The target was a zinc finger domain-containing protein from Micromonospora aurantiaca.

Target sequence, possibly a single domain: MDRVEERMTEQQAADQVWDALMKLSEIAARSRHQQRELYPLIRQIVDAVVARGVRAPGTGLFVPCPVCNAMVGQRCITIPGHILHDSIHPERVELCKETIGR

Starting nanobody, numbered sequentially along the chain: QVQLVESGGGLVQAGGSLRLSCTASGRTSSINTMAWFRQAPGKERDRVSAILLSSGLAWYHDSVKGRFTISRDNAKNTVYLQMNSLKPEDTAVYYCAATTSRYGVNPEEFQYWGQGTQVTVSS

Predicted structure:
Amino acid sequence: MDRVEERMTEQQAADQVWDALMKLSEIAARSRHQQRELYPLIRQIVDAVVARGVRAPGTGLFVPCPVCNAMVGQRCITIPGHILHDSIHPERVELCKETIGR
Amino acid sequence: QVQLVESGGGLVQAGGSLRLSCTASGRTSSINTMAWFRQAPGKERDRVSAILLSSGLAWYHDSVKGRFTISRDNAKNTVYLQMNSLKPEDTAVYYCAATTSRYGVNPEEFQYWGQGTQVTVSS
Repeated sequence: MDRVEERMTEQQAADQVWDALMKLSEIAARSRHQQRELYPLIRQIVDAVVARGVRAPGTGLFVPCPVCNAMVGQRCITIPGHILHDSIHPERVELCKETIGR
Repeated sequence: QVQLVESGGGLVQAGGSLRLSCTASGRTSSINTMAWFRQAPGKERDRVSAILLSSGLAWYHDSVKGRFTISRDNAKNTVYLQMNSLKPEDTAVYYCAATTSRYGVNPEEFQYWGQGTQVTVSS
């Protein structure tokens, strides 16, 4: 049987999951009234994927920020004395790379 | 099933130094991060510093950066907080905490807590 899911590599499957999580994160960012519901669900999915040994993109988006209170999937906010790159604190990127990042 | 014991608190004059220690015992192999939090009277518990036990990566609240240093001794299951240039606003109960979360940073991510040690900085 020649179906995409049965022939998909582990890396291709991981890339699809992270792409979907990125899109969900963007929906959550635009969904003012549903952010409280959406970010915890994104965290739940990330936790499950990481528990299976899958590494996250090294962008930092999928770990919580050690500088601000940004949740998993949520972009950082400005904190005095800290520079943002693509709305992510560099310290958050470093935490990602040292824990779950690829 | 993890116990944390803090030591090293006390009374010190402004500008002085203290070193806090926290030793973990029990089933410590699943702990990924150890941290210090503090709580002053009438205030919420604040992040102070944390260290990832696997790599030694550390992070600090801006109010203590440059004055406090967190370090680890994995052989002793112990983390330290070296507190220099202490100010009266550093007065608080300092709590050691530990988490099995691979990337948790906020207090709600920490499952294990010490009893706390009082630090009092007099002017």

All structures and changes in binding were predicted by computation, and none was confirmed by measurement.

## Mutant 1

The binder's leucine 52 to isoleucine (CDR2) was paired with arginine 102 to alanine (CDR3). Leu52 had rested against target Glu98 and Thr99, while Arg102 had touched target Ile100 and hydrogen-bonded to the backbone of Val50 and Thr99. Placed in the starting design, the pair shifted predicted binding very unfavorably. No reliable pose emerged, and neither mutation could be blamed individually.

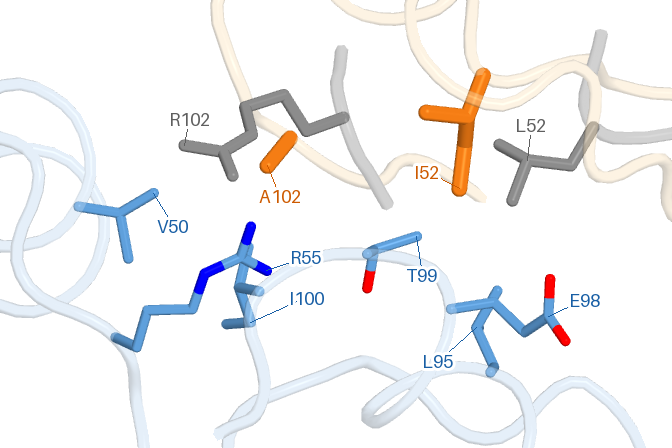
Leucine 52 to isoleucine and arginine 102 to alanine near target Val50, Glu98, Thr99 and Ile100, with old side chains gray, new ones orange and target residues blue. Throughout, dashed lines are the polar contacts of just the one model drawn; only those that persist from model to model count as bonds in the text.

## Mutant 2

Tryptophan 59 to arginine (CDR2) accompanied glutamate 109 to histidine (CDR3). Trp59 had covered target Pro66 and Leu95, and Glu109 had formed a salt bridge with target Arg43. The prediction was a much worse binder. The pose changed, with Arg59 against target Lys97 and Glu98, close to the like-charged Arg55, and His109 making no stable contact. Giving up both a nonpolar contact and a charge pair may have undone the original arrangement.

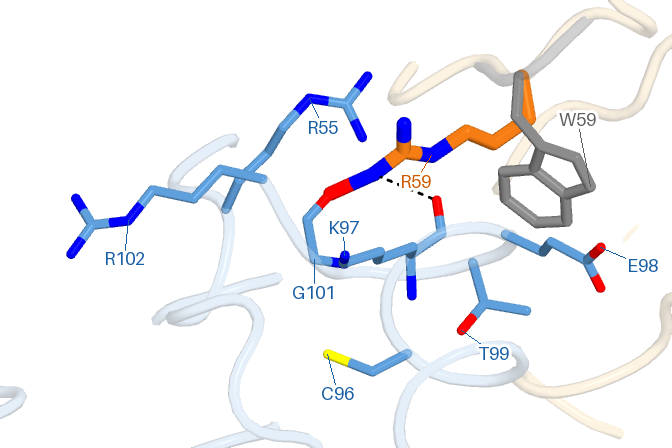
Tryptophan 59 to arginine near target Arg55, Lys97 and Glu98, with the earlier binder superposed on the mutant's pose.

## Mutant 3

Tryptophan 59 to leucine alone replaced the ring over target Pro66 and Leu95. This mutation was predicted to favor binding, and the mutant became the running best. Leu59 kept the Pro66 contact, and binder Leu52 now reached Leu95. Binder Tyr103 gained contact with target Val72 and a hydrogen bond to Arg43, although binder Arg102 and Val105 lost some contacts. A smaller nonpolar side chain perhaps let the neighboring residues settle more closely.

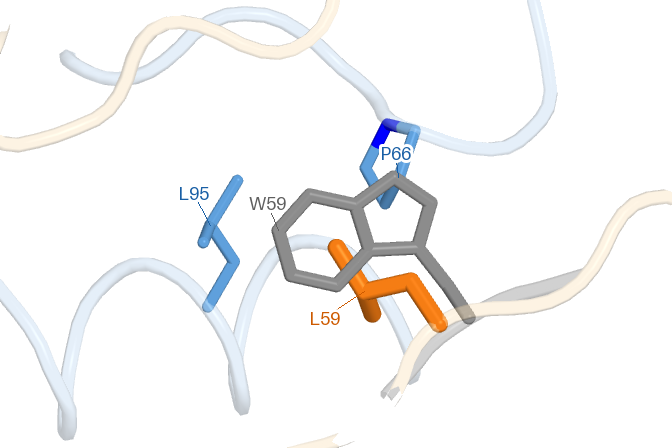
Tryptophan 59 to leucine beside target Pro66 and Leu95.

## Mutant 4

Leucine 57 to phenylalanine (CDR2) was combined with glutamate 109 to arginine. Leu57 had lain against target Glu94 and Glu98, and Glu109 had paired with target Arg43. In the running best, these mutations shifted predicted binding unfavorably. Phe57 added target Leu95, which binder Leu52 relinquished. Arg109 bridged to target Asp47 but sat near Arg43, with which binder Tyr103 lost contact. Repulsion there may have outweighed the gains.

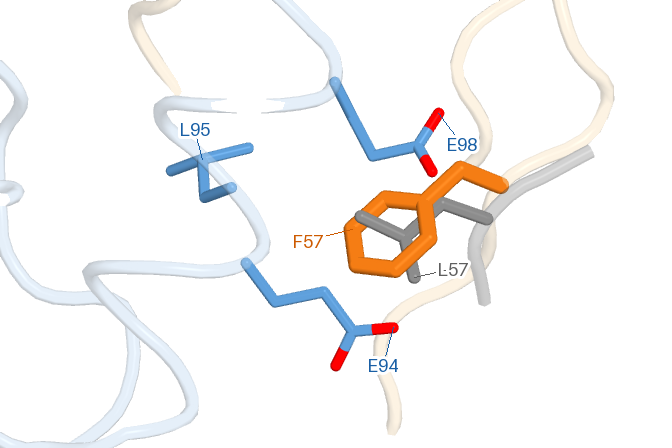
Leucine 57 to phenylalanine beside target Glu94, Leu95 and Glu98.

## Mutant 5

Leucine 57 to phenylalanine, at target Glu94 and Glu98, was next joined by arginine 102 to proline. Arg102 had touched target Val50 and Ile100 and hydrogen-bonded to the Val50 backbone. The computed result was essentially no change in binding, and the running best stood. Phe57 again took over target Leu95 from binder Leu52, while Pro102 retained only Ile100. Gains and losses may have canceled.

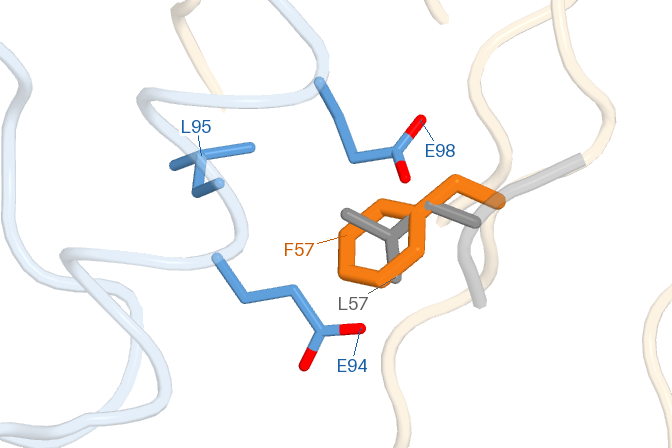
Leucine 57 to phenylalanine against target Glu94, Leu95 and Glu98.

## Mutant 6

Glutamate 109 to arginine alone reversed the charge facing target Arg43. This strongly disfavored predicted binding. The complex could not be modelled with confidence, suggesting that in this background an attraction had become an uncompensated repulsion.

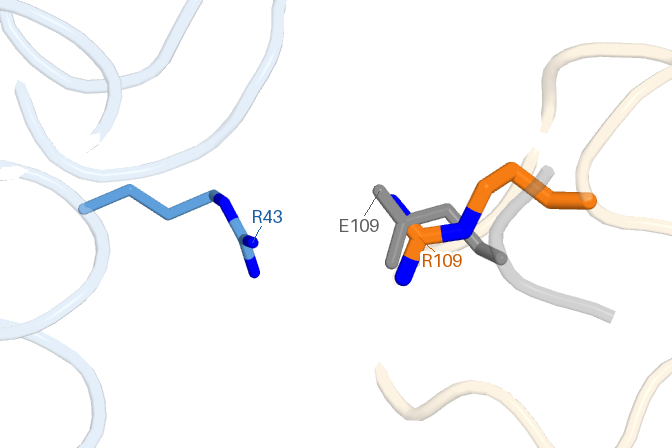
Glutamate 109 to arginine near target Arg43.

## Mutant 7

Arginine 102 to glutamine and glutamate 109 to glutamine neutralized the residues contacting target Val50 and Ile100, and Arg43, respectively. In the running best, they moved predicted binding in an unfavorable direction. Gln102 kept only Ile100, and Gln109 made no lasting contact. The binder's framework Arg47 exchanged its hydrogen bond to target Pro66 for others at Cys65, Cys68 and Asn69, which apparently did not offset the losses.

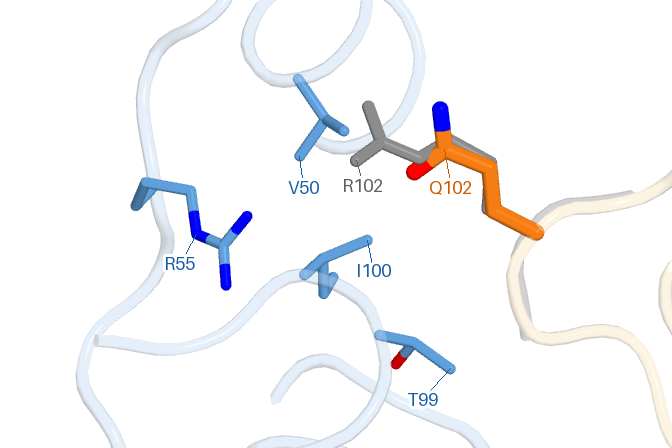
Arginine 102 to glutamine near target Val50, Thr99 and Ile100.

## Mutant 8

Serine 55 to threonine (CDR2) came with leucine 59 to glutamine. Ser55 had grazed target Glu98, and Leu59 had rested on target Pro66. A far worse binder was predicted. No dependable pose was found; a polar amide may have suited the proline ring poorly, though Thr55 could also have contributed.

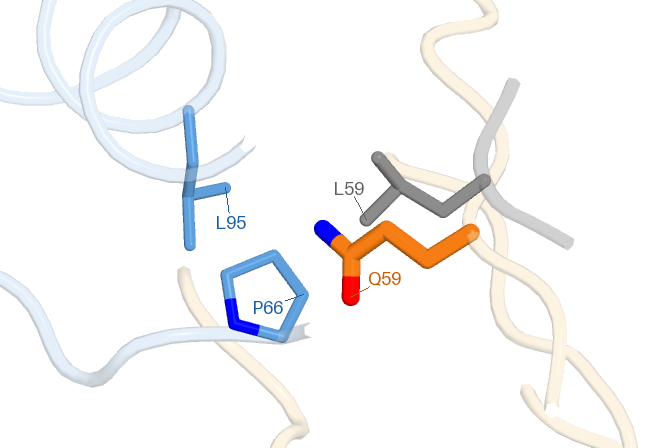
Leucine 59 to glutamine near target Pro66 and Leu95.

## Mutant 9

Leucine 57 to tyrosine and leucine 59 to glutamate altered the contacts with target Glu94 and Glu98, and with Pro66. Together they heavily disfavored binding in the prediction. The binder found no convincing placement, possibly because Glu59 brought negative charge to a nonpolar spot beside an acidic helix.

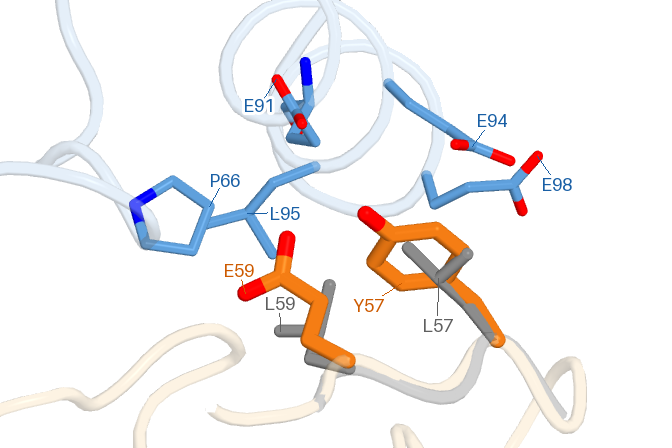
Leucine 57 to tyrosine and leucine 59 to glutamate, superposed on the earlier pose near target Pro66, Glu94, Leu95 and Glu98.

## Mutant 10

Threonine 33 to isoleucine (CDR1) was paired with leucine 57 to phenylalanine. Thr33 had made no stable target contact, whereas Leu57 had met target Glu94 and Glu98. The pair shifted predicted binding favorably and was carried into the running best. Phe57 spanned Glu94, Leu95 and Glu98, while binder Leu52, Leu59 and Asp62 lost some packing. The ring plausibly covered this helix more fully, but an indirect effect of Ile33, still without stable contact, could not be excluded.

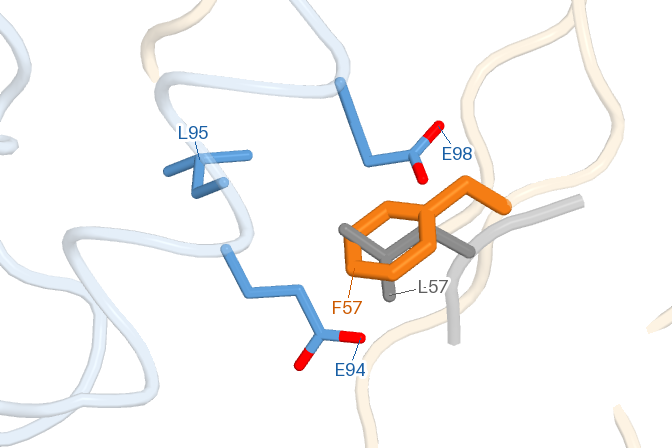
Leucine 57 to phenylalanine alongside target Glu94, Leu95 and Glu98.

## Mutant 11

Phenylalanine 57 to serine accompanied serine 101 to tryptophan (CDR3). Phe57 had covered target Glu94, Leu95 and Glu98, and Ser101 had only brushed target Arg43. The modelled outcome was a much worse binder. The pose was uncertain; lost packing at 57, added bulk at 101, or both could have been responsible.

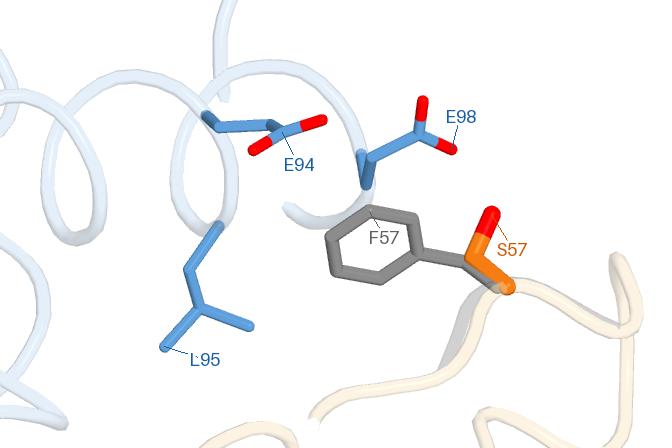
Phenylalanine 57 to serine, superposed on the earlier pose near target Glu94, Leu95 and Glu98.

## Mutant 12

Leucine 59 to tyrosine was combined with glycine 104 to tyrosine (CDR3). Leu59 had lightly touched target Pro66 and Leu95, and Gly104 had lacked a stable contact. These mutations were predicted to disfavor binding strongly. No trustworthy pose resulted, perhaps because the added rings crowded the interface.

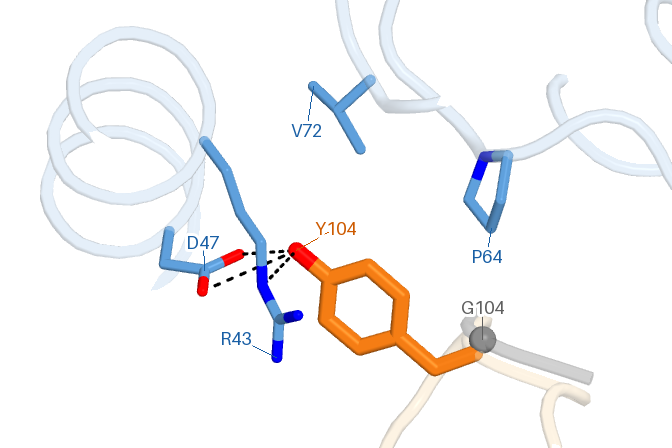
Glycine 104 to tyrosine near target Arg43, Asp47, Pro64 and Val72.

## Mutant 13

Arginine 102 to proline was paired with glutamate 109 to arginine. Arg102 by then only skimmed target Val50, Ala51, Thr99 and Ile100, while Glu109 still bridged to target Arg43. The predicted shift in binding was favorable, and both mutations entered the running best.

Pro102 packed against Ile100. Arg109 formed a salt bridge with target Asp47 and lay along Arg43 despite their like charges. Binder Leu59 and Asp62 regained packing on target Pro66 and His82, while binder Tyr103 lost Arg43 and Val105 lost Pro66. Given mutants 4 and 6, Arg109 evidently depended on context. Proline may have stiffened the loop or relieved its positive charge, although Ile33 also distinguished this mutant from those.

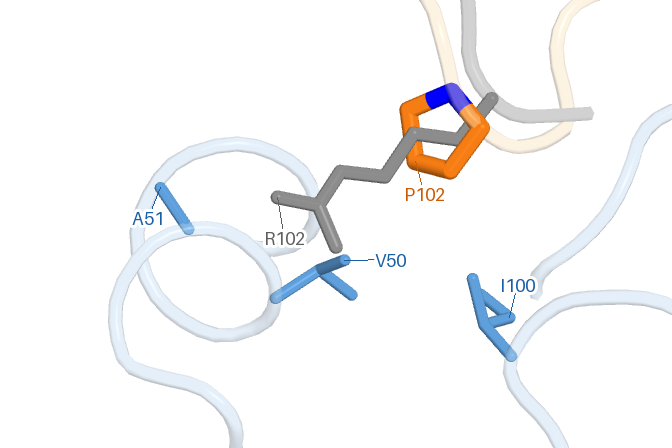
Arginine 102 to proline near target Val50, Ala51 and Ile100.

## Mutant 14

Phenylalanine 57 to arginine removed the ring lying on target Glu94, Leu95 and Glu98. The prediction was a far worse binder. No reliable complex was obtained despite the complementary charge, suggesting that this site rewarded nonpolar packing more than charge pairing.

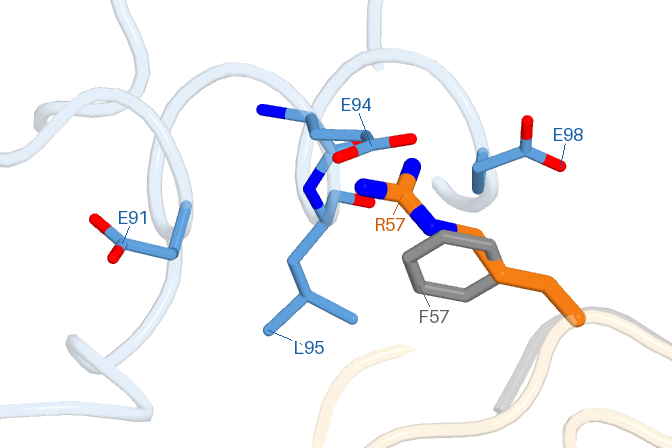
Phenylalanine 57 to arginine, superposed on the earlier pose near target Glu91, Glu94, Leu95 and Glu98.

## Mutant 15

Arginine 109 to glutamine neutralized the residue that touched target Arg43 and bridged to Asp47. This disfavored predicted binding. Gln109 only grazed Arg43, so the salt bridge and packing had probably been worth more than the repulsion cost.

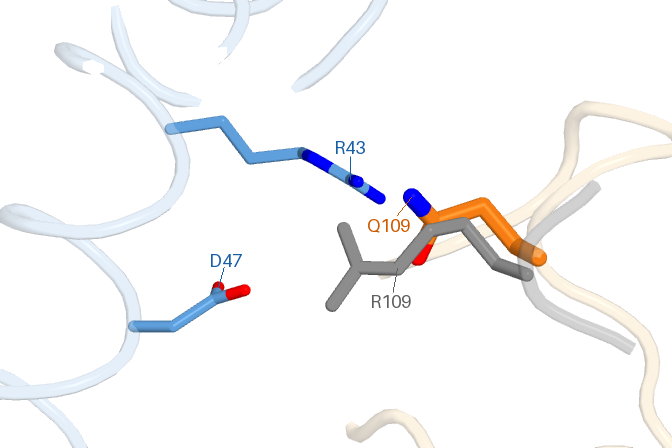
Arginine 109 to glutamine near target Arg43 and Asp47.

## Mutant 16

Phenylalanine 57 to lysine came with tyrosine 103 to methionine (CDR3). Phe57 had covered target Glu94, Leu95 and Glu98. Tyr103 had hydrogen-bonded to target Asp47 and nestled among Val63, Pro64, Val72, Thr99 and Ile100. In the running best, the pair shifted predicted binding very unfavorably. No credible pose remained, plausibly because both aromatic anchors were gone.

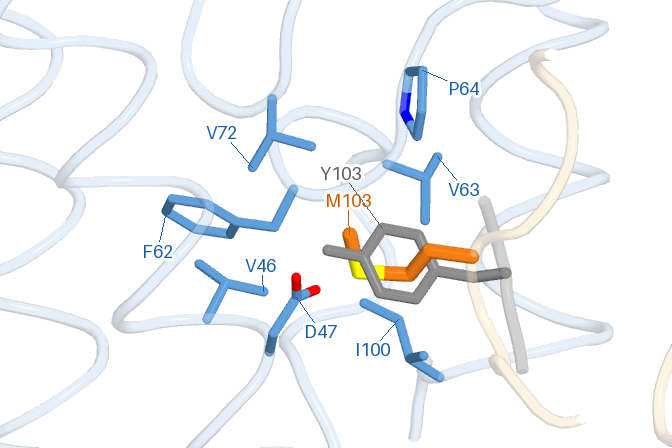
Tyrosine 103 to methionine near target Asp47, Val63, Pro64, Val72 and Ile100.

## Mutant 17

Tyrosine 103 to methionine alone replaced the ring in that largely nonpolar pocket and its hydroxyl at target Asp47. A worse binder was predicted. Met103 kept target Val63, Thr99 and Ile100 but lost Pro64, Val72 and the hydrogen bond, so nonpolar character alone seemed insufficient. The milder outcome implicated Lys57 in part of mutant 16's decline.

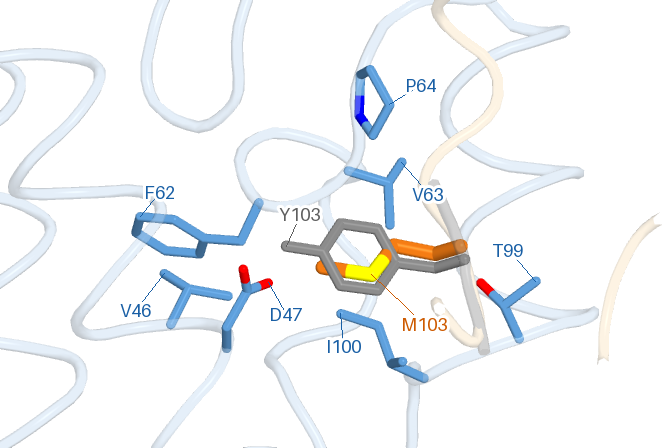
Tyrosine 103 to methionine beside target Asp47, Val63, Thr99 and Ile100.

## Mutant 18

Asparagine 106 to tyrosine (CDR3) enlarged a residue that had just brushed target Pro64. The mutation strongly disfavored predicted binding. Tyr106 nevertheless packed against target Pro64 and Asn69 and hydrogen-bonded to the backbone of Asn69 and Ala70. These contacts did not explain the outcome.

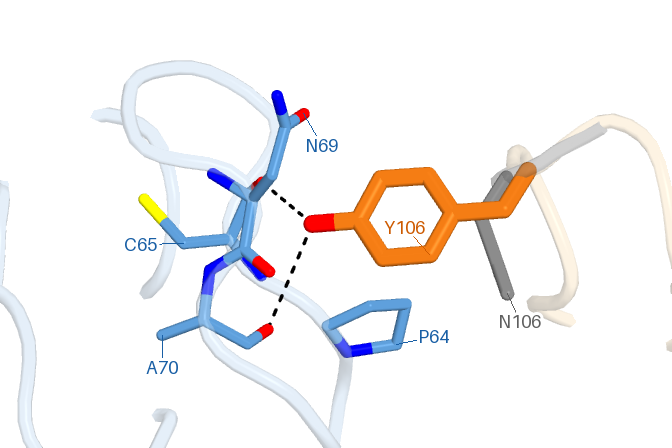
Asparagine 106 to tyrosine near target Pro64, Asn69 and Ala70.

## Mutant 19

Leucine 59 to alanine and arginine 109 to alanine shortened the residues contacting target Pro66, and Arg43 and Asp47, respectively. In the running best, they produced a large unfavorable shift in predicted binding. The pose was unresolved, probably reflecting the combined loss of packing and a salt bridge.

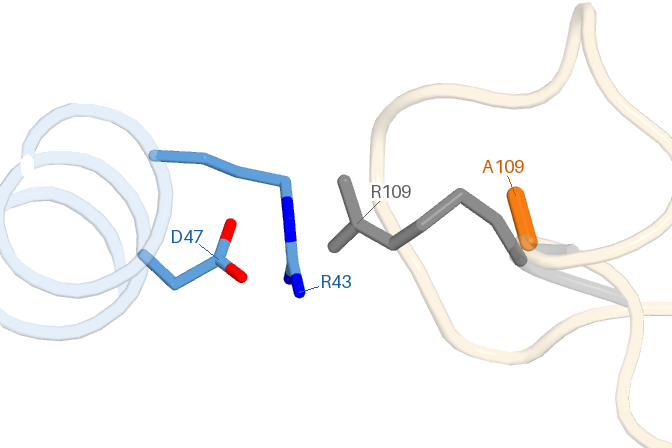
Arginine 109 to alanine, superposed on the earlier pose near target Arg43 and Asp47.

## Final design and target preferences

Mutant 13 was the overall best, carrying Ile33, Phe57, Leu59, Pro102 and Arg109. It had a confidently modelled interface and was predicted to bind far better than the starting design.

Final sequence: QVQLVESGGGLVQAGGSLRLSCTASGRTSSINIMAWFRQAPGKERDRVSAILLSSGFALYHDSVKGRFTISRDNAKNTVYLQMNSLKPEDTAVYYCAATTSPYGVNPERFQYWGQGTQVTVSS

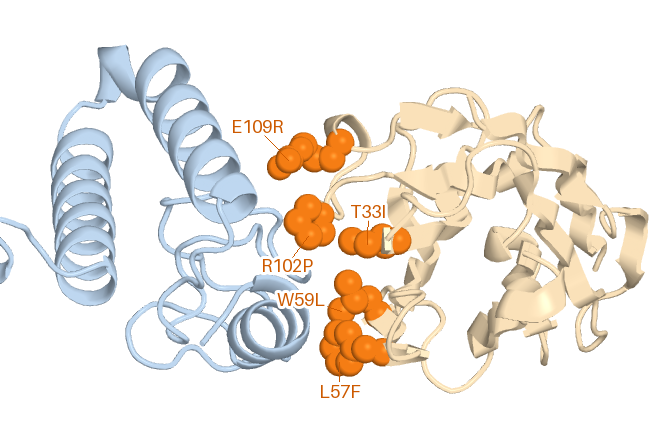
The whole final complex, with the target pale blue, the binder pale orange and side chains differing from the start shown as orange spheres.

The predictions favored aromatic anchors on the binder: Tyr103, filling the pocket around target Val63, Pro64, Val72 and Ile100 while hydrogen-bonding to Asp47, and Phe57, adopted together with Ile33, across target Glu94, Leu95 and Glu98. Against target Pro66, they preferred a medium-sized nonpolar leucine at 59 to tryptophan. Position 109 was best served by a charged residue: glutamate for target Arg43 or, once Ile33, Phe57 and Pro102 were present, arginine for target Asp47. Binder Pro102 on target Ile100, Leu52 on Glu98 and Thr99, and the framework residues Arg47 at Pro66 and Asp62 at His82 completed the interface.

The predictions argued against positive charge at binder position 57 despite the acidic surroundings, methionine at 103, glutamine at 109 and tyrosine at 106. Polar, charged or very small residues at 59 and large rings at 101 or 104 also appeared best avoided, although these were tested only alongside other mutations.